Mutating an antibody against an Arcobacter acyltransferase

The target is acyl-[acyl-carrier-protein]--UDP-N-acetylglucosamine O-acyltransferase from Arcobacter sp., possibly just one domain of it: MGYVHLGHDVIIGNHCILANAATLAGHVELGDYVVVGGMTPIHQFIHIGDYAMIGGASALAQDVPPFCMAEGNRANLRGLNLTGLRRHLEREDINALKSAYRDLFESGQPLKETASRLLEETKNHYVNDLCDFVLKTKRGIPFERKNNDK

The starting binder is an antibody Fv: VH: QVQLVQSGAEVKKPGASVKVSCRASGYNVRNYTMSWVRQAPGQGLEWMGWIQPYFILKDYSQKLQGRVTMTTDTSTNTVYMELRTLQSDDTAVYYCARLEFWFSASLEDDDTDVWGQGTTVTVSS VL: DVVMTQSPLSLPVTLGQPASISCRSSQSLLDSKGINMLNWFQQGPGQSPRRLIYKESNRDSGVPDRFSGSGSGTDFTLKISRVEAEDVGVYYCMQDLESRLTFGGGTKVEIK

Predicted structure:
Amino acid sequence: MGYVHLGHDVIIGNHCILANAATLAGHVELGDYVVVGGMTPIHQFIHIGDYAMIGGASALAQDVPPFCMAEGNRANLRGLNLTGLRRHLEREDINALKSAYRDLFESGQPLKETASRLLEETKNHYVNDLCDFVLKTKRGIPFERKNNDK
Amino acid sequence: QVQLVQSGAEVKKPGASVKVSCRASGYNVRNYTMSWVRQAPGQGLEWMGWIQPYFILKDYSQKLQGRVTMTTDTSTNTVYMELRTLQSDDTAVYYCARLEFWFSASLEDDDTDVWGQGTTVTVSS
Amino acid sequence: DVVMTQSPLSLPVTLGQPASISCRSSQSLLDSKGINMLNWFQQGPGQSPRRLIYKESNRDSGVPDRFSGSGSGTDFTLKISRVEAEDVGVYYCMQDLESRLTFGGGTKVEIK
């Protein structure tokens, strides 16, 4: 890729793509198969989970969970990384992640309570990874809260 | 329906440049990777490069690095490929193609390939 | 870059008979999760290409089940169980393990 700047103590998983002018501050941690879009600064101590994707010209100040996409100059979640997930996950697993994503980020329910509930209810390994990340976040997760409007 | 429509045929002299347009309908070019593939007369397919506007990513074939530029105009939903310093062996049909693969991530759940009709570029002295 | 080699270059076939096309890569196309990143494309006469097979053996939507892909690592095969007139054209393998894509040289299928 083009010009990329890495702060001290950065951890980068396998098979990541860092586009031109991506800038990771100190202690940033990326999982595997992460894409960071061009011209995107990432604040120090941010954790980005496996298969997460960050749009170009974004700015991250909070954690991005695995399997999710984020975008914006005050980045928020935009949904799941469906294309990247189709490479390695079966349709059944992707459907489980879609359901979990809706419950966690689109339902208006309390985030950490929902993550704890899903961990007890599901046997799906990827949903467990997503929920575990949510419970361990120190910088928070940037999503737009909604009322529970079924 | 998803469609890619390319600009018309061009005849160029050696040393000139050509800029081929690829206008998409039925989807937003910002959200997908666009590849360019060319085919010289009687020859196979040669990948030229791809551009992914959402992530501000692109890559070009090593052979064409330095001579090719791919750009996007999201307001007209169009991708451009410019090839500079043309020589006679650049004579080919040039295709734009929406191709999704693991590193080309998209915002939408549609991985069907879509190809333009091709643009013939002839380079003759 | 990964070099893709196809054989045969030309394949005359009788209608209704099977056809088999080989593709060999200069390096393994298995990714870190054991997925073969090998695709097959078809180009009819005067037409733009279209993808038939992705990830070695998965048929794209609308591709007849007489087309099947097999193989692993460096050796791959596209089979047409019963060739029909509409199958005339040139077939290409392509790897997307690496971000710089490469096509094979092509195999022309003709009705004899």

The site spans loops and strands carrying Ile17, Val35, Gly38, Met53, Gly56, Met69 and Glu71, and a basic helical region carrying Arg86, Arg87, His88, Arg91 and Lys98. Antibody residues take the prefix H: for the heavy chain or L: for the light chain, while unprefixed residues are the target's. Numbering runs sequentially along each chain and follows no antibody scheme.

Every structure and binding effect here comes from computation, and none from measurement. Each variant is built on the best design so far, the incumbent, and compared with it.

1. What does H:D110P do in CDR-H3, where H:Asp110 only grazes Arg86? It is predicted to impair binding greatly, and the starting design stays the incumbent. The variant has no reliable pose, so contacts cannot explain the loss. Proline restricts the backbone and here also removes a negative charge near a basic helix, and either could matter.

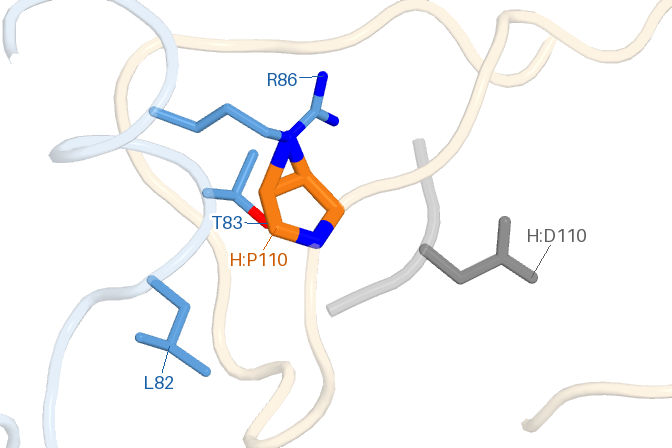
H:D110P is shown by Leu82, Thr83 and Arg86, with the old side chain gray, the new one orange and target residues blue, as in all the close-ups. Throughout, dashed lines are the polar contacts of just the one model drawn; some don't hold up in repeat predictions, and the text doesn't count them.

2. In CDR-H2, H:Phe55 lies against Val35, Gly37, Met53, Ile54 and Gly55, and makes a backbone hydrogen bond with Gly38. How does H:F55V fare? The mutation is predicted to improve binding, and this variant becomes the incumbent. Valine gives up Ile54 and Gly55 but keeps the other contacts, including the hydrogen bond. A compact, branched side chain probably fits this surface more comfortably than a ring, even though it touches less.

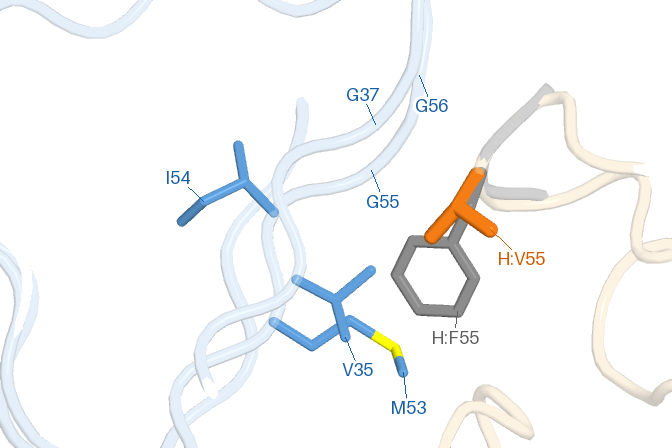
H:F55V is shown with Val35, Gly37, Met53, Ile54 and Gly55.

3. H:F55V is now in place, and L:Met37 in CDR-L1 rests on Arg87. What follows from L:M37F? It is predicted to improve binding and is carried forward. Phenylalanine also rests on Arg87, while L:Asp31 stops packing on His88 and L:Ser32 lets go of His15. The contacts alone do not explain the gain, but an aromatic face may suit arginine's flat, charged end better than methionine does.

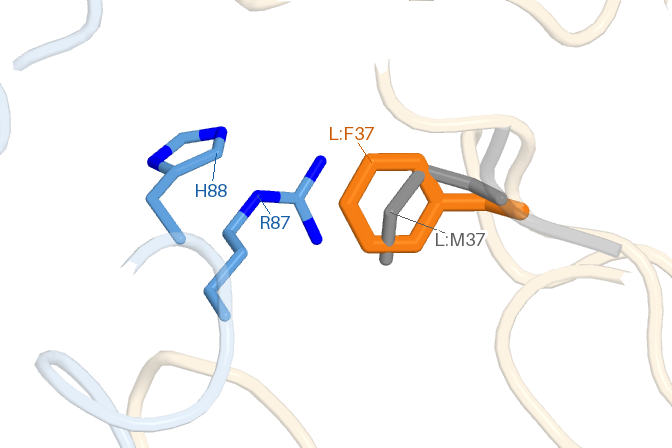
L:M37F is shown beside Arg87 and His88.

4. H:Leu57 sits against Ala19, and L:Asp31 hydrogen-bonds to His88. What happens with H:L57Q/L:D31E? The pair is predicted to impair binding, so the incumbent stands. H:Gln57 merely brushes Met1, Ala19 and Asn20, whereas L:Glu31 hydrogen-bonds to Tyr33 and His88 and packs on the histidine. Losing a hydrophobic contact may outweigh the added polar one, but neither mutation is tested alone.

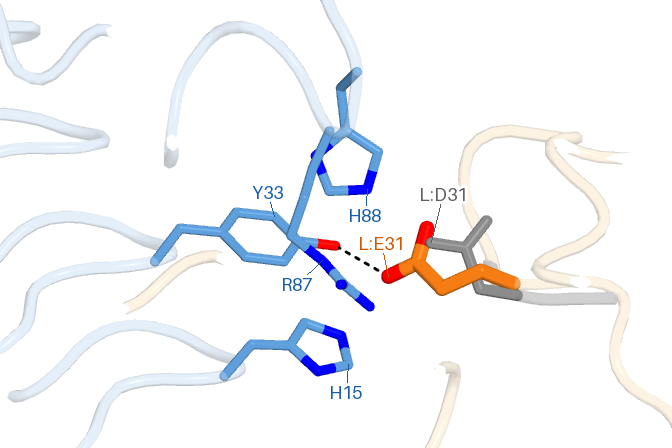
L:D31E is shown with His15, Tyr33, Arg87 and His88.

5. What about H:F101L/H:L107E, given that H:Phe101 grazes Thr83 and H:Leu107 lies on Arg78 and Gly79? Together they are predicted to improve binding, and both join the incumbent. H:Leu101 still only grazes Thr83, and H:Glu107 hardly reaches Leu82. Elsewhere, H:Ser106 gains hydrogen bonds to Thr83 and Arg86, and H:Ile56 packs on Gly38, although Arg86 loses its salt bridge with H:Asp109 and its contact with H:Asp111. CDR-H3 may be settling differently against the helix, but the credit cannot be divided between the mutations.

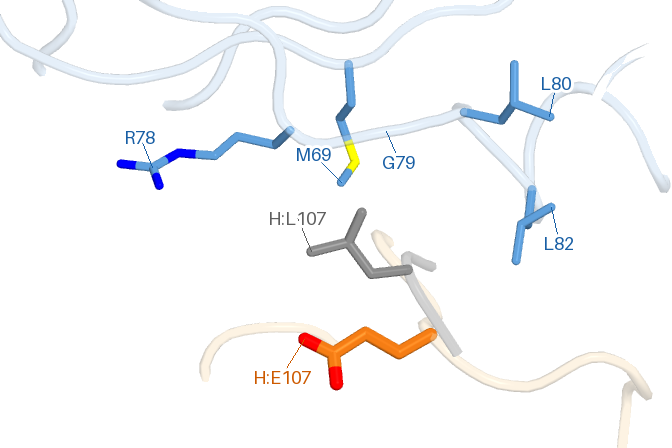
H:L107E is shown with Met69, Arg78, Gly79 and Leu82.

6. H:Arg30 in CDR-H1 forms a salt bridge with Glu71. How does H:R30K compare? It is predicted to leave binding about the same, and arginine is retained. Lysine makes no lasting contact with the target, which suggests that this bridge contributes little. Salt bridges often repay little more than the cost of drawing their charges away from water.

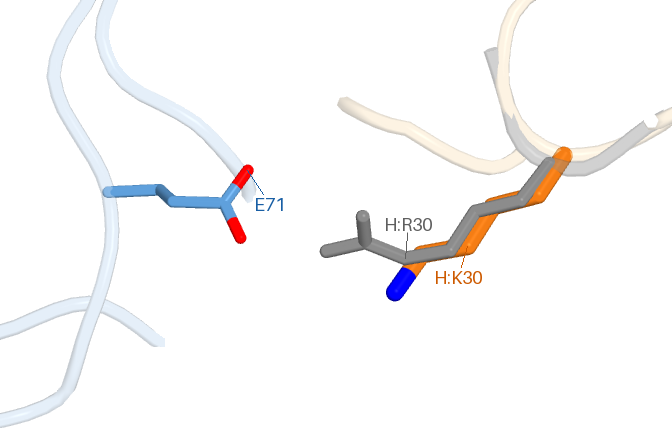
H:R30K is shown near Glu71.

7. H:Val55 touches Val35, Gly37 and Met53 and is backbone-bonded to Gly38. What does the extra carbon of H:V55I do? Predicted binding hardly changes, so valine stays. Isoleucine keeps the same contacts. Elsewhere, H:Leu57 reaches Met1 and H:Trp102 bonds to the backbone of Gly84, while H:Phe103 leaves Val35 and L:Asp96 loses its hydrogen bond to Arg87. Either branched residue seems to serve here.

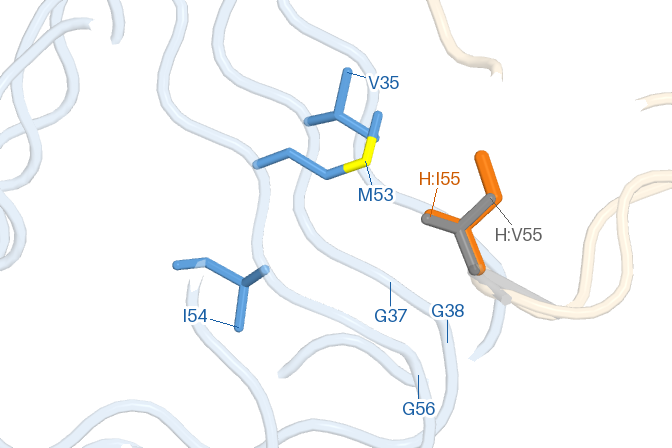
H:V55I is shown with Val35, Gly37, Gly38 and Met53.

8. H:Asp109 has a backbone hydrogen bond to Arg86 and a salt bridge with Lys98. What is the effect of H:D109R? It is predicted to impair binding and is set aside. The backbone bond survives, and H:Trp102 gains one to Gly84, but the salt bridge is gone and the arginine sits close to Arg91 and Lys98. Trading attraction for repulsion is the likely cost.

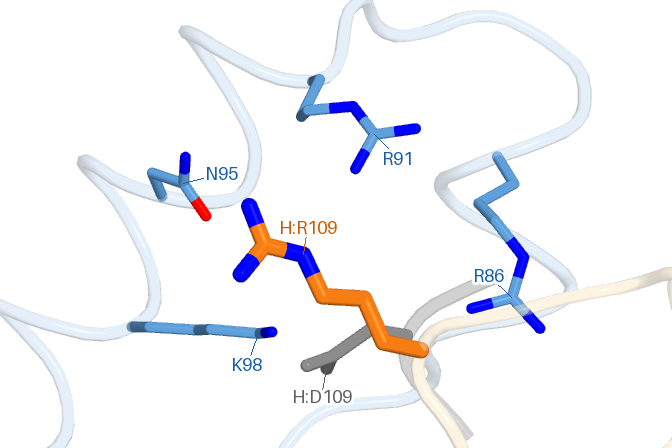
H:D109R is shown with Arg86, Arg91 and Lys98.

9. H:Val55 packs on Val35, Gly37 and Met53 and bonds to Gly38, while H:Glu108 makes a backbone hydrogen bond to Arg86. Where does H:V55P/H:E108Y lead? The combination is predicted to impair binding severely, and the incumbent remains. No trustworthy pose emerges. Proline lacks a backbone NH and could disturb the pairing with Gly38, while tyrosine removes an acid near the basic helix. Either or both could be responsible.

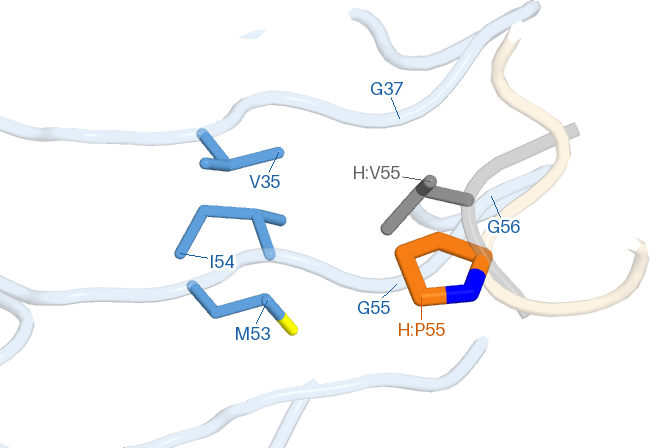
H:V55P is shown with Val35, Gly37, Met53 and Gly56.

10. H:Tyr54 lies against Met53, Gly55, Met69 and Glu71, hydrogen-bonds to Glu71 and pairs its backbone with Gly56. How does H:Y54R perform? It is predicted to impair binding, so tyrosine is kept. Arginine holds on to Gly56 and Met69 and forms a salt bridge with Glu71, but it loses Met53 and Gly55 and comes near the like charge of Arg78. H:Leu57 and H:Ala105 pick up some packing, while H:Val55 slips off Val35 and Gly37 and H:Phe103 off Val35. The salt bridge apparently cannot make up for the ring's fit.

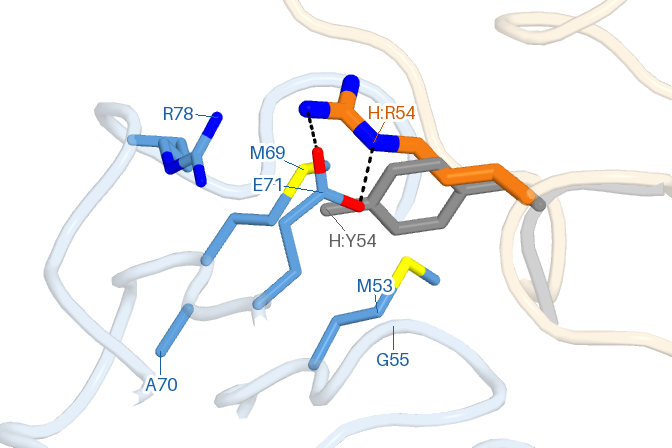
H:Y54R is shown with Met53, Gly55, Met69, Glu71 and Arg78.

11. H:Ser104 touches Thr83 and makes a backbone hydrogen bond to it. What comes of H:S104D? Binding is predicted to be essentially unchanged, and serine remains. Aspartate makes the same contacts and finds no salt bridge. An added negative charge seems to offer little without a partner in reach.

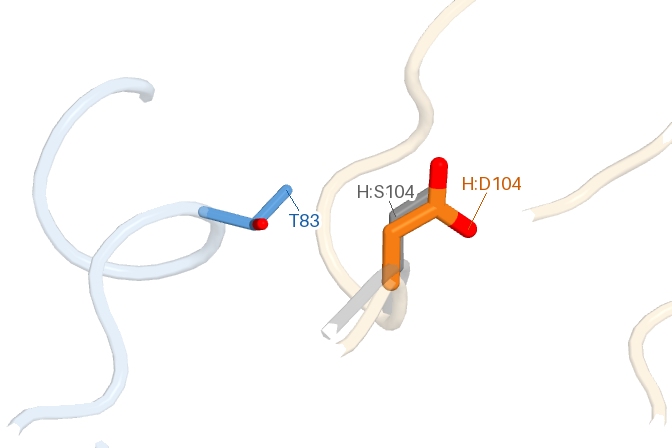
H:S104D is shown beside Thr83.

12. What does H:A105M do, where H:Ala105 just brushes Met53, Met69 and Thr83? It is predicted to make no real difference to binding, and the incumbent is unchanged. Methionine packs on Met69, and a backbone hydrogen bond to Thr83 passes from H:Ser106 to H:Trp102. The new packing may be offset by the cost of holding a flexible side chain still.

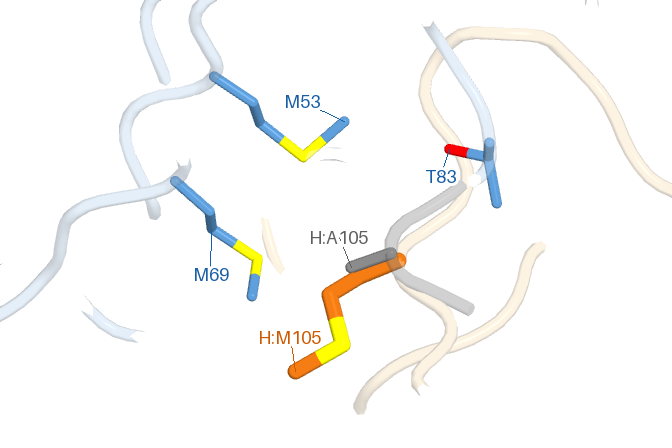
H:A105M is shown with Met53, Met69 and Thr83.

13. H:Tyr54 still packs on Met53, Gly55, Met69 and Glu71, with hydrogen bonds to Gly56 and Glu71. What is the result of H:Y54E? It is predicted to impair binding greatly and is not adopted. Glutamate keeps Gly56 and Met69 but loses the other packing and places its charge next to Glu71. H:Ser104 and L:Leu97 lose hydrogen bonds to Thr83 and Arg87, although H:Leu57, L:Asp31 and L:Lys33 gain contacts. Both replacements at this position sacrifice the ring's packing, and glutamate probably pays further by repelling Glu71.

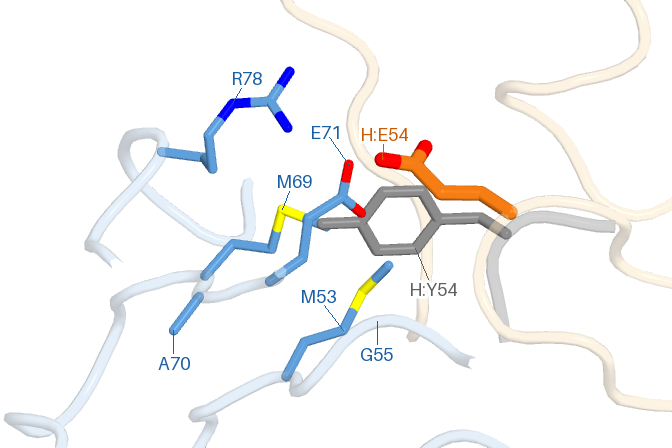
H:Y54E is shown with Met53, Gly55, Met69, Glu71 and Arg78.

14. H:Trp102 rests on Ile17 and Arg87, and L:Lys33 on Tyr33 and His88. How does H:W102L/L:K33E turn out? The pair is predicted to impair binding, and neither mutation is kept. H:Leu102 only skims Thr83 and Arg87, while L:Glu33 retains its packing and adds a hydrogen bond to Tyr33. The light chain gains polar contacts with His15 and Arg87, but the heavy chain loses contacts with Met69 and Thr83. Removing the broad tryptophan ring is a plausible cause, though this variant does not isolate it.

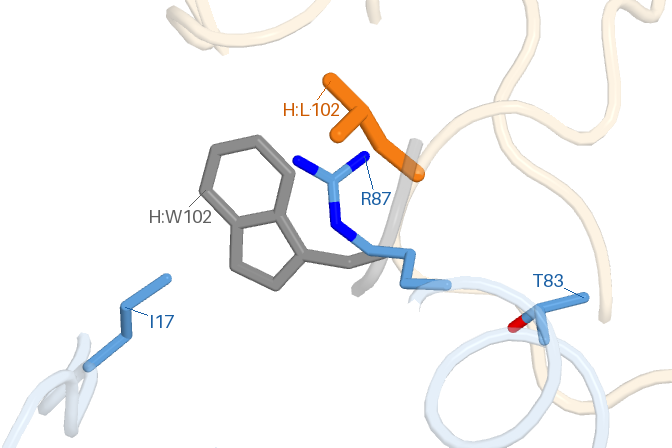
H:W102L is shown with Ile17, Thr83 and Arg87.

The best design overall carries H:F55V/H:F101L/H:L107E/L:M37F. Its interface is modelled with confidence, and it is predicted to bind far better than the starting antibody.

Its sequence is: VH: QVQLVQSGAEVKKPGASVKVSCRASGYNVRNYTMSWVRQAPGQGLEWMGWIQPYVILKDYSQKLQGRVTMTTDTSTNTVYMELRTLQSDDTAVYYCARLELWFSASEEDDDTDVWGQGTTVTVSS VL: DVVMTQSPLSLPVTLGQPASISCRSSQSLLDSKGINFLNWFQQGPGQSPRRLIYKESNRDSGVPDRFSGSGSGTDFTLKISRVEAEDVGVYYCMQDLESRLTFGGGTKVEIK

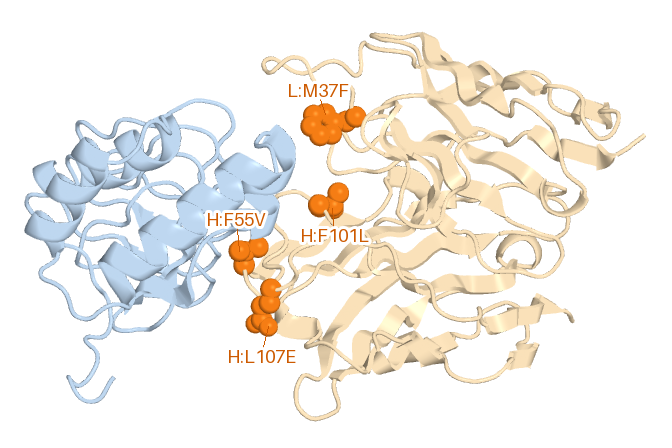
The whole final complex is shown with the target pale blue, the binder pale orange and the side chains that differ from the start as orange spheres.

What does this target want from a binder? On its loops and strands, the predictions favor a CDR-H2 that pairs its backbone with Gly38 and Gly56. They favor tyrosine at H:54, over Met53 and beside Glu71, and valine or isoleucine at H:55, against Val35. Along the helical region, they favor phenylalanine at L:37 on Arg87 and an acidic CDR-H3, with H:Glu100 facing Arg86, H:Asp109 facing Lys98 and H:Asp110 facing Arg91.

The support for H:Leu57, H:Leu101, H:Trp102 and H:Glu107 is less direct, since each is tested only alongside another mutation. H:30, H:104 and H:105 tolerate the substitutions tried, with no clear predicted gain. The predictions argue against either charge at H:54, a positive charge at H:109 and proline at H:110, and less certainly against proline at H:55.